A nanobody against a fungal GH16 domain: which changes help the interface

The target is a GH16 domain-containing protein from a fungus of the class Agaricomycetes, possibly one domain of a longer chain. GH16 enzymes are glycoside hydrolases, many of which cut beta-glucans and related polysaccharides.

Target sequence: MKKPGGPIITKHGVNDKVASGATINSTFTLLYGRVTVALSGPPVHGAVTAAVLIADQHDEIDIELVGGDPTHWQTNVYGPSSPDSKPLWGVFGGIQDYLNNGSLEDIHDYTIDWNDERIIWSVDGVDVRTVQKGQTLKDGALHFPSHPTRIQIGIWDASSPAGTAQWAKGPIDWASAPSTMSATFKSVKVECPY

The binder is a nanobody, a single antibody domain of 118 residues. Both chains are numbered sequentially from their first residue, so the antibody positions do not follow a standard antibody scheme.

Starting binder sequence: QVQLVESGGGLVQPGGSLRLSCAASGFTFRYYGMNWYRQVPGQGLEWVTSITDEGTIIYADSVKGRFTVSRDNPKSTVSLQMNSLKPEDTGVYYCMADPGPSVLRHHWGQGTQVTVSS

Co-folded model of the target and the binder:
């Protein structure tokens, strides 16, 4: 991810120029299974590195590296709601520690272990969070992922809009940030239950 | 299926006006922040303006005083009134729906071309 060309104006916590990120997607889908991604991201405010399982129906299971909070990583889960309902983004979110004072700037193994009853996230082989299907019950519906997903991995400039920048502890301060920053994607391991 | 469809682009002379519209479907529009971005040739995306689900409006300095964003929740539309257009405003204009704090769940339209030329 490279610094945008020209002057970058920051107002109301937002940059007016957006750096081009990079995204890769699997050519296949999985319904349930265990996915391990070896990943690192830049420890830069407003830079976000993520590995996600995402469905066409909007089911989502997240590993998110918010560069402005480099000693933590984030987990999230979203199941579809009725089209007429408020989307529950972030409602089932979590913040996780690394082992032994780790940082997102080093390569770690991040695991999503997903079946029809629960999702388990692990870092470096240690389980750190479990979400049971029943814990996703809200407003009379389960919000637990149940559709085939693709694996998506990428790095993004989260310097706009204002809500995104606030969550990412951004915008990116290009006066102090490296002009080029990188995420490293080392490997993906997929273990399907079927 | 989530869809955002921009319209109202075209060729206009400097100092002219255009009104862009973005029609949304497949989600509950009133819960989403709506945003306009533009792709300028040879540059990355530029944020133009945001209107939150609560009606708070923010403009980029380059368009403040010339552009006006509005939303019509019953019609699931967001509009951009562009006045005093300059050649520098030339680009592809995208609307984007933001459901909250996550860069991964932004919904993008296909874009509409705006050309400001003599």

Every structure and every outcome here is computed, not measured, and any of them may be wrong.

The target site has three parts. One is a loop running from P83 to P87, with W89 close behind. Another is a strand surface carrying the acidic residues E60, D62 and E64, bordered by W156 and by W167 from a helix. The third is a stretch of mixed charge around K11, D16 and K17. In the starting model, the binder's CDR1 sits on the proline loop and its CDR3 reaches the acidic and tryptophan-rich part. Its framework covers the charged stretch, where E46 pairs with K17 and D61 with K11. The reference is the best design so far, and each step alters it.

1. The first step is N to D at position 35, in CDR1. In the reference, N35 rests against the target's P161. If you make this change in this binder, predicted binding to the target goes down sharply, so the reference stays as it was. The model finds no settled placement for D35. A likely reason is that a full negative charge gains nothing beside a nonpolar proline.

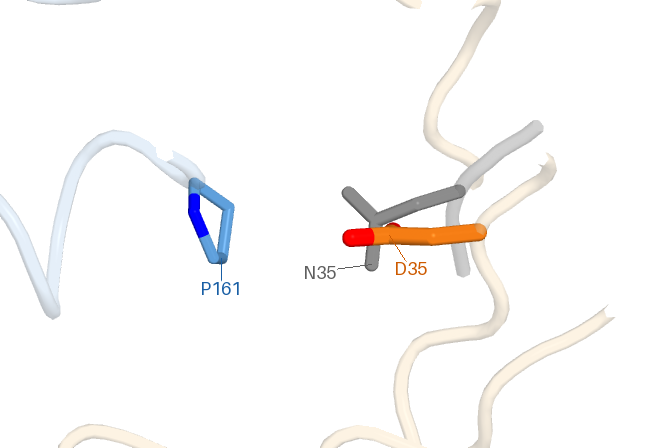
N to D at position 35, with the old side chain in gray, the new one in orange and the target's P161 in blue. Throughout, dashed lines are the polar contacts of just the one model drawn; a bond that most other predictions lack is treated as absent in the text.

2. Next comes Y to S at position 31, also in CDR1. Y31 lies across S85, K86 and P87 of the target's proline loop. Predicted binding to the target after this change: reduced, tentatively. The reference is kept. S31 only grazes K86 and P87, while T28 loses its contacts with P83 and D84, and R105 no longer rests against E60. Serine is probably too small to replace the broad aromatic surface of tyrosine.

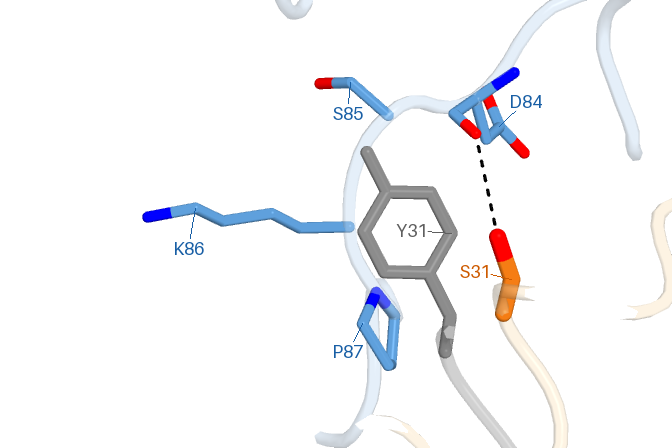
Y to S at position 31, shown with the target's D84, S85, K86 and P87.

3. This step is T to H at position 28. The T28 side chain hydrogen-bonds to the backbone of the target's P83 and touches D84. According to the prediction, the H28 variant binds the target far worse than the reference, which therefore stands. H28 keeps the hydrogen bond and now leans on P83, but contacts disappear elsewhere: Y32 with P87, Y37 with V18, and I58 with H12. The bulkier histidine may disturb how the binder sits as a whole.

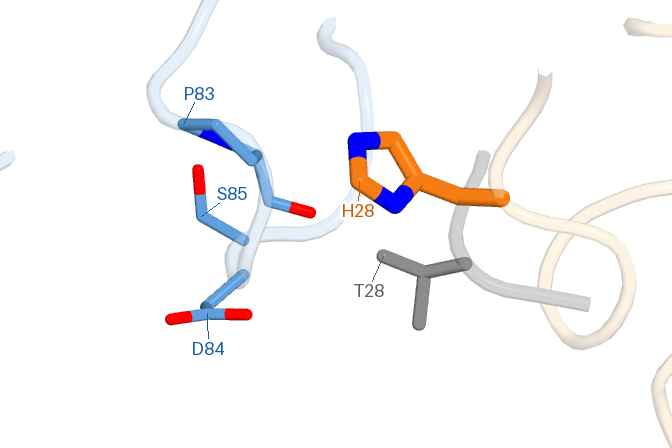
T to H at position 28, shown with the target's P83, D84 and S85.

4. Here the change is G to N at position 100, in CDR3. G100 makes only slight contact with the target's T164. Taken on its own, the change appears to disfavor binding strongly, and the reference is retained. N100 has no reliable position in the model. Glycine has no side chain, so the likely problem is finding room for one at this point in the loop.

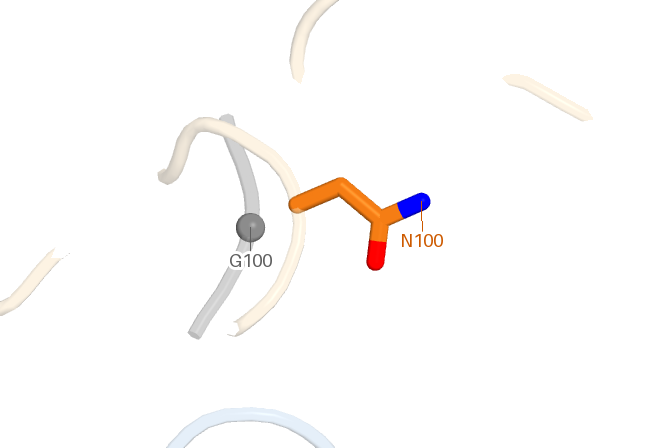
G to N at position 100, where no target residue is close enough to be drawn.

5. The change is Y to P at position 32, next to Y31. Y32 rests on the target's P87. In terms of binding the target, this change presumably makes the binder far inferior to the reference, which does not move. The model cannot place P32 with any certainty. Proline restricts the backbone, and that stiffness may not suit this part of CDR1.

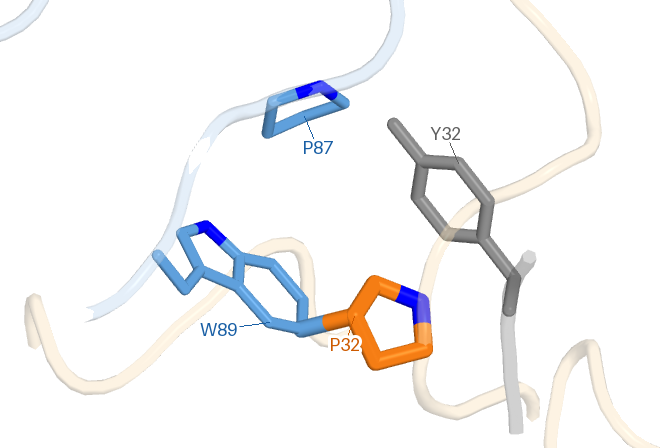
Y to P at position 32, shown with the target's P87 and W89.

6. Position 31 comes up again, now as Y to L. The tyrosine still covers S85, K86 and P87 of the target. If you make this change in this binder, predicted binding to the target goes down by a large margin, and the reference remains. L31 has no dependable placement. Like serine, leucine lacks the aromatic ring, which is the likely loss, though the contacts do not show why it fares worse than serine.

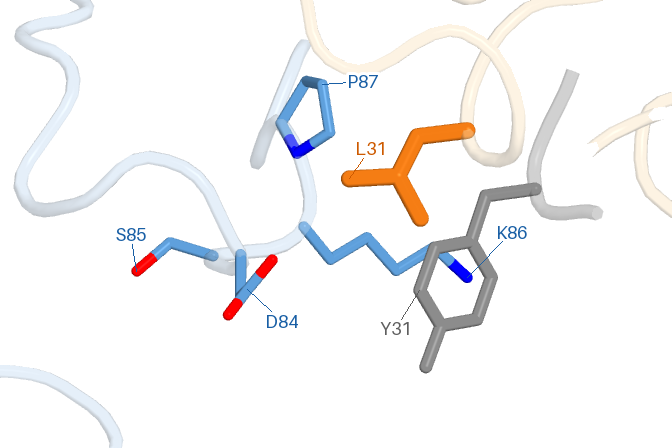
Y to L at position 31, shown with the target's D84, S85, K86 and P87.

7. This step is D to P at position 98, near the start of CDR3. D98 sits against the target's P161. Predicted binding to the target after this change: greatly reduced, tentatively. The reference holds. P98 has no trustworthy position against the target. The change removes a charge and also stiffens the backbone, and either could upset the loop.

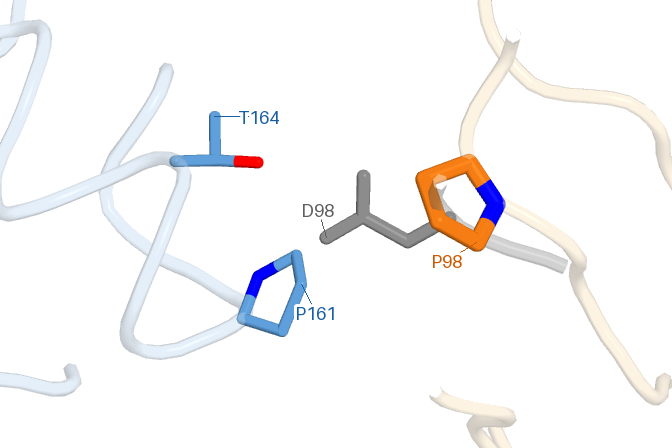
D to P at position 98, with the variant laid onto the earlier design's pose beside the target's P161 and T164.

8. The change is R to H at position 105, in CDR3. R105 forms a salt bridge with the target's E60, hydrogen-bonds to H58, and also touches I54 and W89. According to the prediction, the H105 variant binds the target better than the reference, and it becomes the new reference. H105 hydrogen-bonds to E60 and still rests on W89. V103 gains contact with A158, while T28 loses D84. The histidine keeps a polar link to the acid, but it makes fewer contacts than arginine did, so the contacts do not really explain the gain.

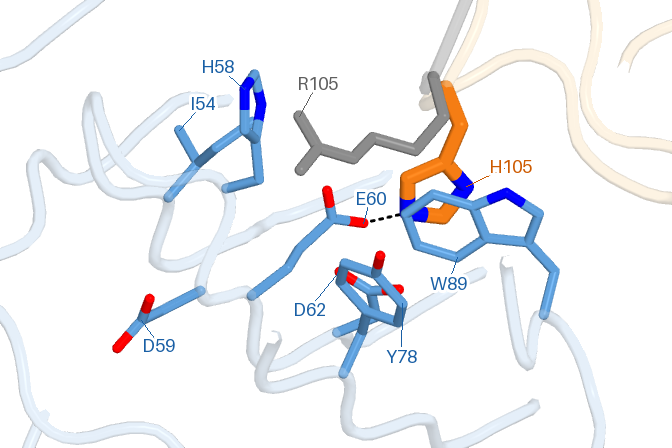
R to H at position 105, shown with the target's E60, W89, H58 and neighboring residues.

9. With H105 in place, the change is V to P at position 103. V103 sits among V48, W156, A158, T164 and W167 of the target. Taken on its own, this change appears to favor binding, and P103 is carried into the new reference. P103 keeps W156, A158 and W167 but lets go of V48 and T164. Elsewhere, T28 regains D84, with a hydrogen bond to its backbone, and P99 reaches P87. Proline is nonpolar enough for the tryptophans, and its rigidity may help hold the loop.

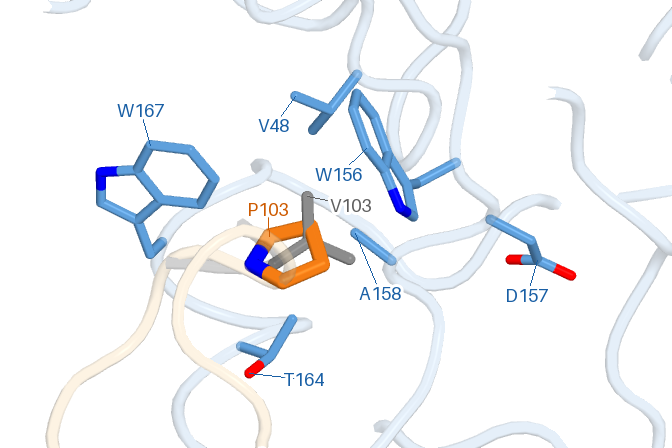
V to P at position 103, shown with the target's V48, W156, D157, A158, T164 and W167.

10. Now Y to L is tried at position 32. Y32 touches only P87 of the target. In terms of binding the target, this change presumably makes the binder roughly on par with the reference, which is kept. L32 has no lasting contact with the target, and T28 loses D84. The tyrosine's hold on P87 therefore seems to contribute little.

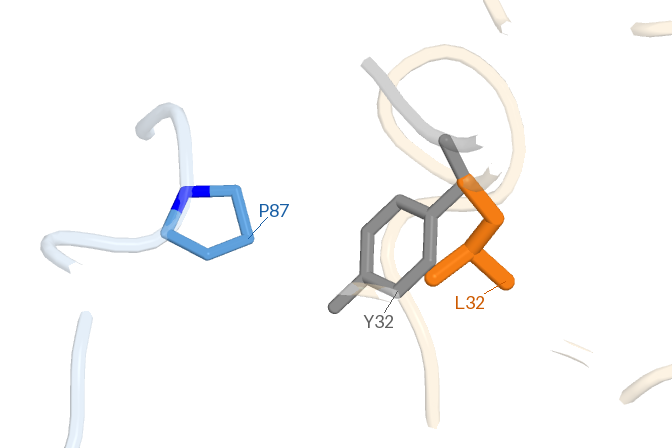
Y to L at position 32, shown with the target's P87.

11. The same position now goes from Y to R, again starting from a tyrosine that rests on P87. If you make this change in this binder, predicted binding to the target goes down, and the reference stays. R32 still covers P87, and P103 picks up V48. However, Y37 loses its hydrogen bond to the backbone of S160, and P99 loses P87. The added positive charge finds no acidic partner among the contacts, which may be part of the cost.

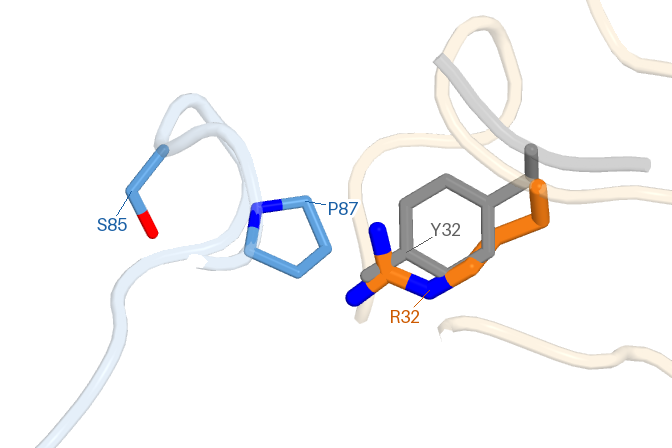
Y to R at position 32, shown with the target's S85 and P87.

12. Two changes come together here: D to N at position 98 and G to N at position 100. In the reference, D98 just reaches the target's P161, and G100 lightly meets W89 and T164. Predicted binding to the target after this pair: reduced, tentatively. Neither change is adopted. N98 makes faint contact with P161 and T164, N100 rests on W89, and P103 gains V48, while T28 loses D84 and I58 loses H12. The new contact with W89 evidently does not make up for the rest, and the pair does not show which change costs more.

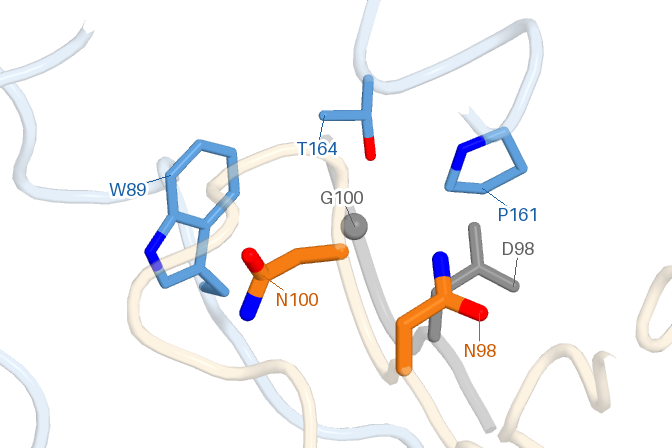
D to N at position 98 and G to N at position 100, shown with the target's W89, P161 and T164.

13. Another pair follows: P to S at position 99 and H to R at position 105. P99 touches the target's P87, while H105 hydrogen-bonds to E60 and rests on W89. According to the prediction, the variant with both changes binds the target better than the reference, so S99 and R105 are carried forward together. S99 stays on P87. R105 forms a salt bridge with E60 and lies against Y78 and W89. Pairing a positive side chain with an acid is a plausible source of the gain, but the two changes were not separated.

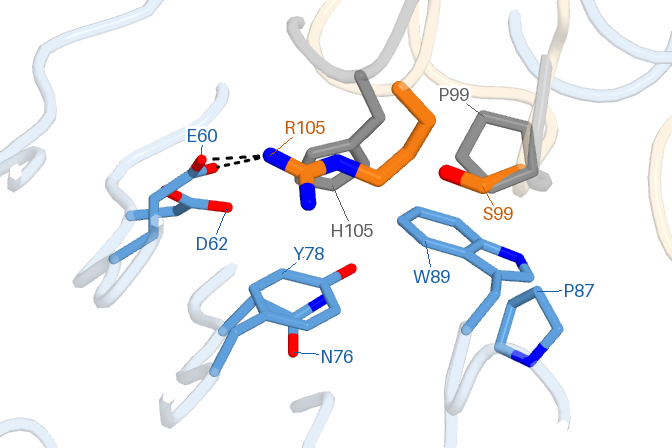
P to S at position 99 and H to R at position 105, shown with the target's E60, D62, N76, Y78, P87 and W89.

14. The change is N to L at position 35, where the asparagine rests against P161. Taken on its own, it appears to disfavor binding strongly, and the reference is unchanged. L35 keeps P161, and V2 gains H58, as Q39 does a hydrogen bond to S20. The losses are Y37 with V18, W47 with V14, and the salt bridge between E46 and K17. Leucine cannot offer the polar group that asparagine has, which may unsettle the surroundings even though the direct contact survives.

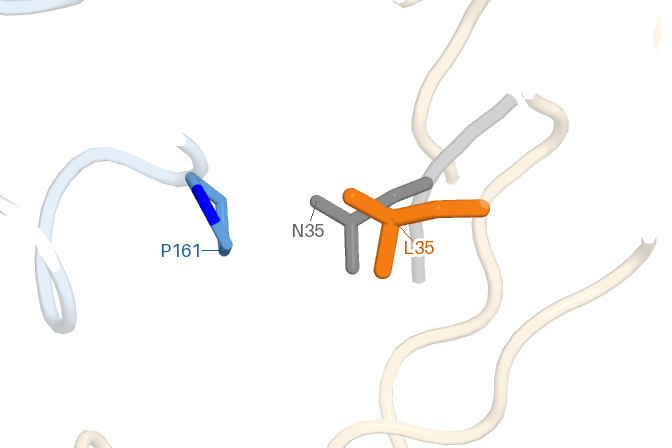
N to L at position 35, shown with the target's P161.

15. This pair is P to S at position 101 and R to L at position 105. P101 rests on W89 and W167, and its backbone hydrogen-bonds to T164. R105 pairs with E60 and covers Y78 and W89. In terms of binding the target, the two changes together presumably make the binder inferior to the reference, which stands. S101 keeps only the backbone hydrogen bond, and L105 keeps only W89, though D98 gains P161. Leucine cannot pair with the acid and serine offers little nonpolar surface, but the share of each is unknown.

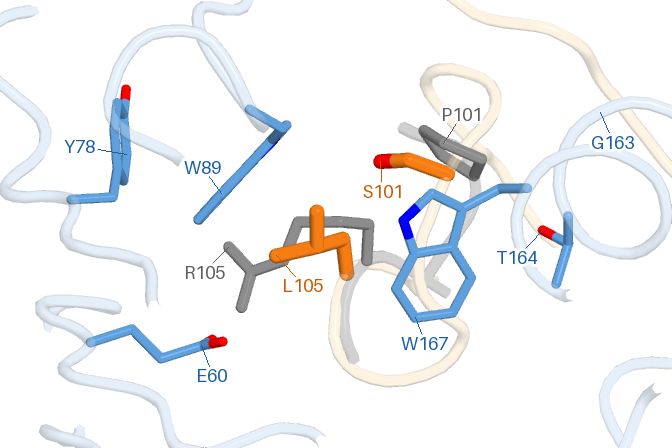
P to S at position 101 and R to L at position 105, shown with the target's E60, Y78, W89, G163, T164 and W167.

16. Next, P to K at position 101 is joined by S to N at position 102. P101 makes the contacts just described, while S102 hydrogen-bonds to E64 and touches W89 and W167. If you make both changes in this binder, predicted binding to the target goes down, and neither is kept. K101 retains its backbone hydrogen bond and W167, and N102 retains E64 and W167. Both lose W89, and L104 loses E64. The larger, more polar side chains may fit less well between the tryptophans, though the pair leaves their separate effects open.

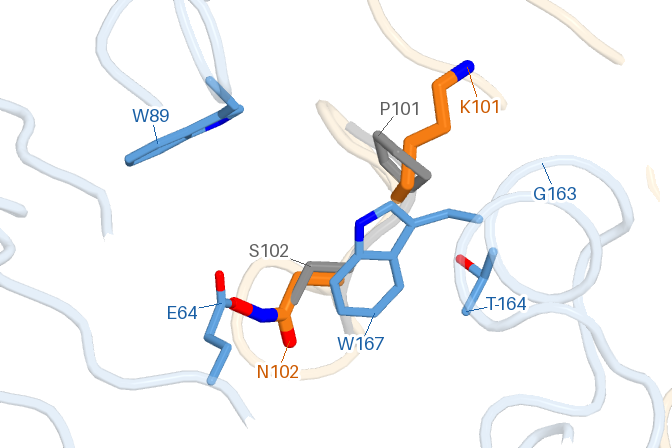
P to K at position 101 and S to N at position 102, shown with the target's E64, W89, G163, T164 and W167.

17. The change is G to L at position 26, at the edge of CDR1. G26 only brushes the target's P83. Predicted binding to the target after this change: about unchanged, tentatively. The reference is kept. L26 also does no more than brush P83, so the added nonpolar bulk seems to find little to hold.

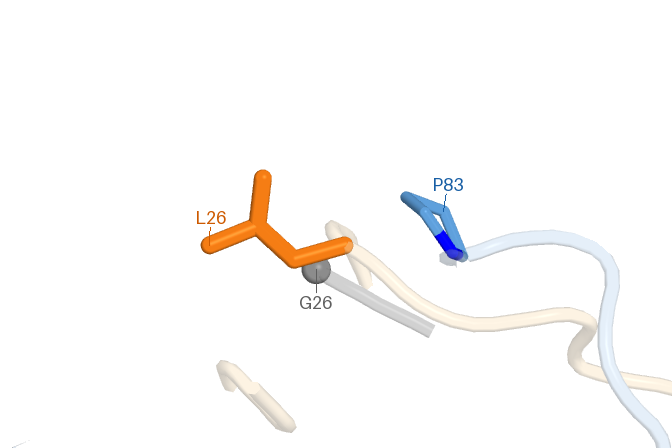
G to L at position 26, shown with the target's P83.

The best design overall is the reference set at step 13. It differs from the starting binder only by S99 and P103, since position 105 went from arginine to histidine and back. It is predicted to bind far better than the start.

Final binder sequence: QVQLVESGGGLVQPGGSLRLSCAASGFTFRYYGMNWYRQVPGQGLEWVTSITDEGTIIYADSVKGRFTVSRDNPKSTVSLQMNSLKPEDTGVYYCMADSGPSPLRHHWGQGTQVTVSS

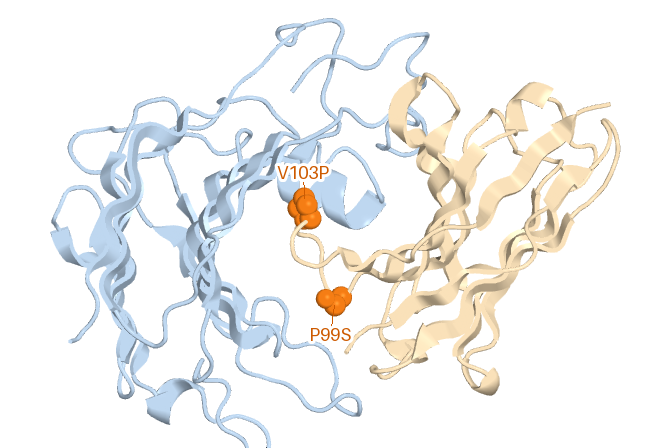
The whole final complex, with the target in pale blue, the binder in pale orange, and the side chains that differ from the start as orange spheres.

What this target wants, as far as the predictions go, is a CDR1 that fits the proline loop and a CDR3 that fits the tryptophans and acids. At position 31 they favor tyrosine over serine or leucine, which points to a broad aromatic side chain against S85, K86 and P87. Threonine at 28 is favored over histidine. At 35, a neutral polar asparagine is favored over both a charged and a greasy replacement. Position 32 is more forgiving: leucine does about as well as tyrosine, but proline and arginine are disfavored.

In CDR3, proline at 103 is favored beside W156 and W167. Position 105 calls for a side chain that can engage E60: histidine and arginine each appear in an improved design, arginine's gain came together with S99, and leucine was tried only in a losing pair. Glycine at 100 is best left alone, and proline at 98 is best avoided. Keeping P101 and S102 near W89, W167 and E64 is also favored, with less certainty, because their replacements were tested only in pairs. The framework contacts with K11, D16, K17 and V18 persist in the final model, but none of those binder positions was varied, so their importance remains an assumption.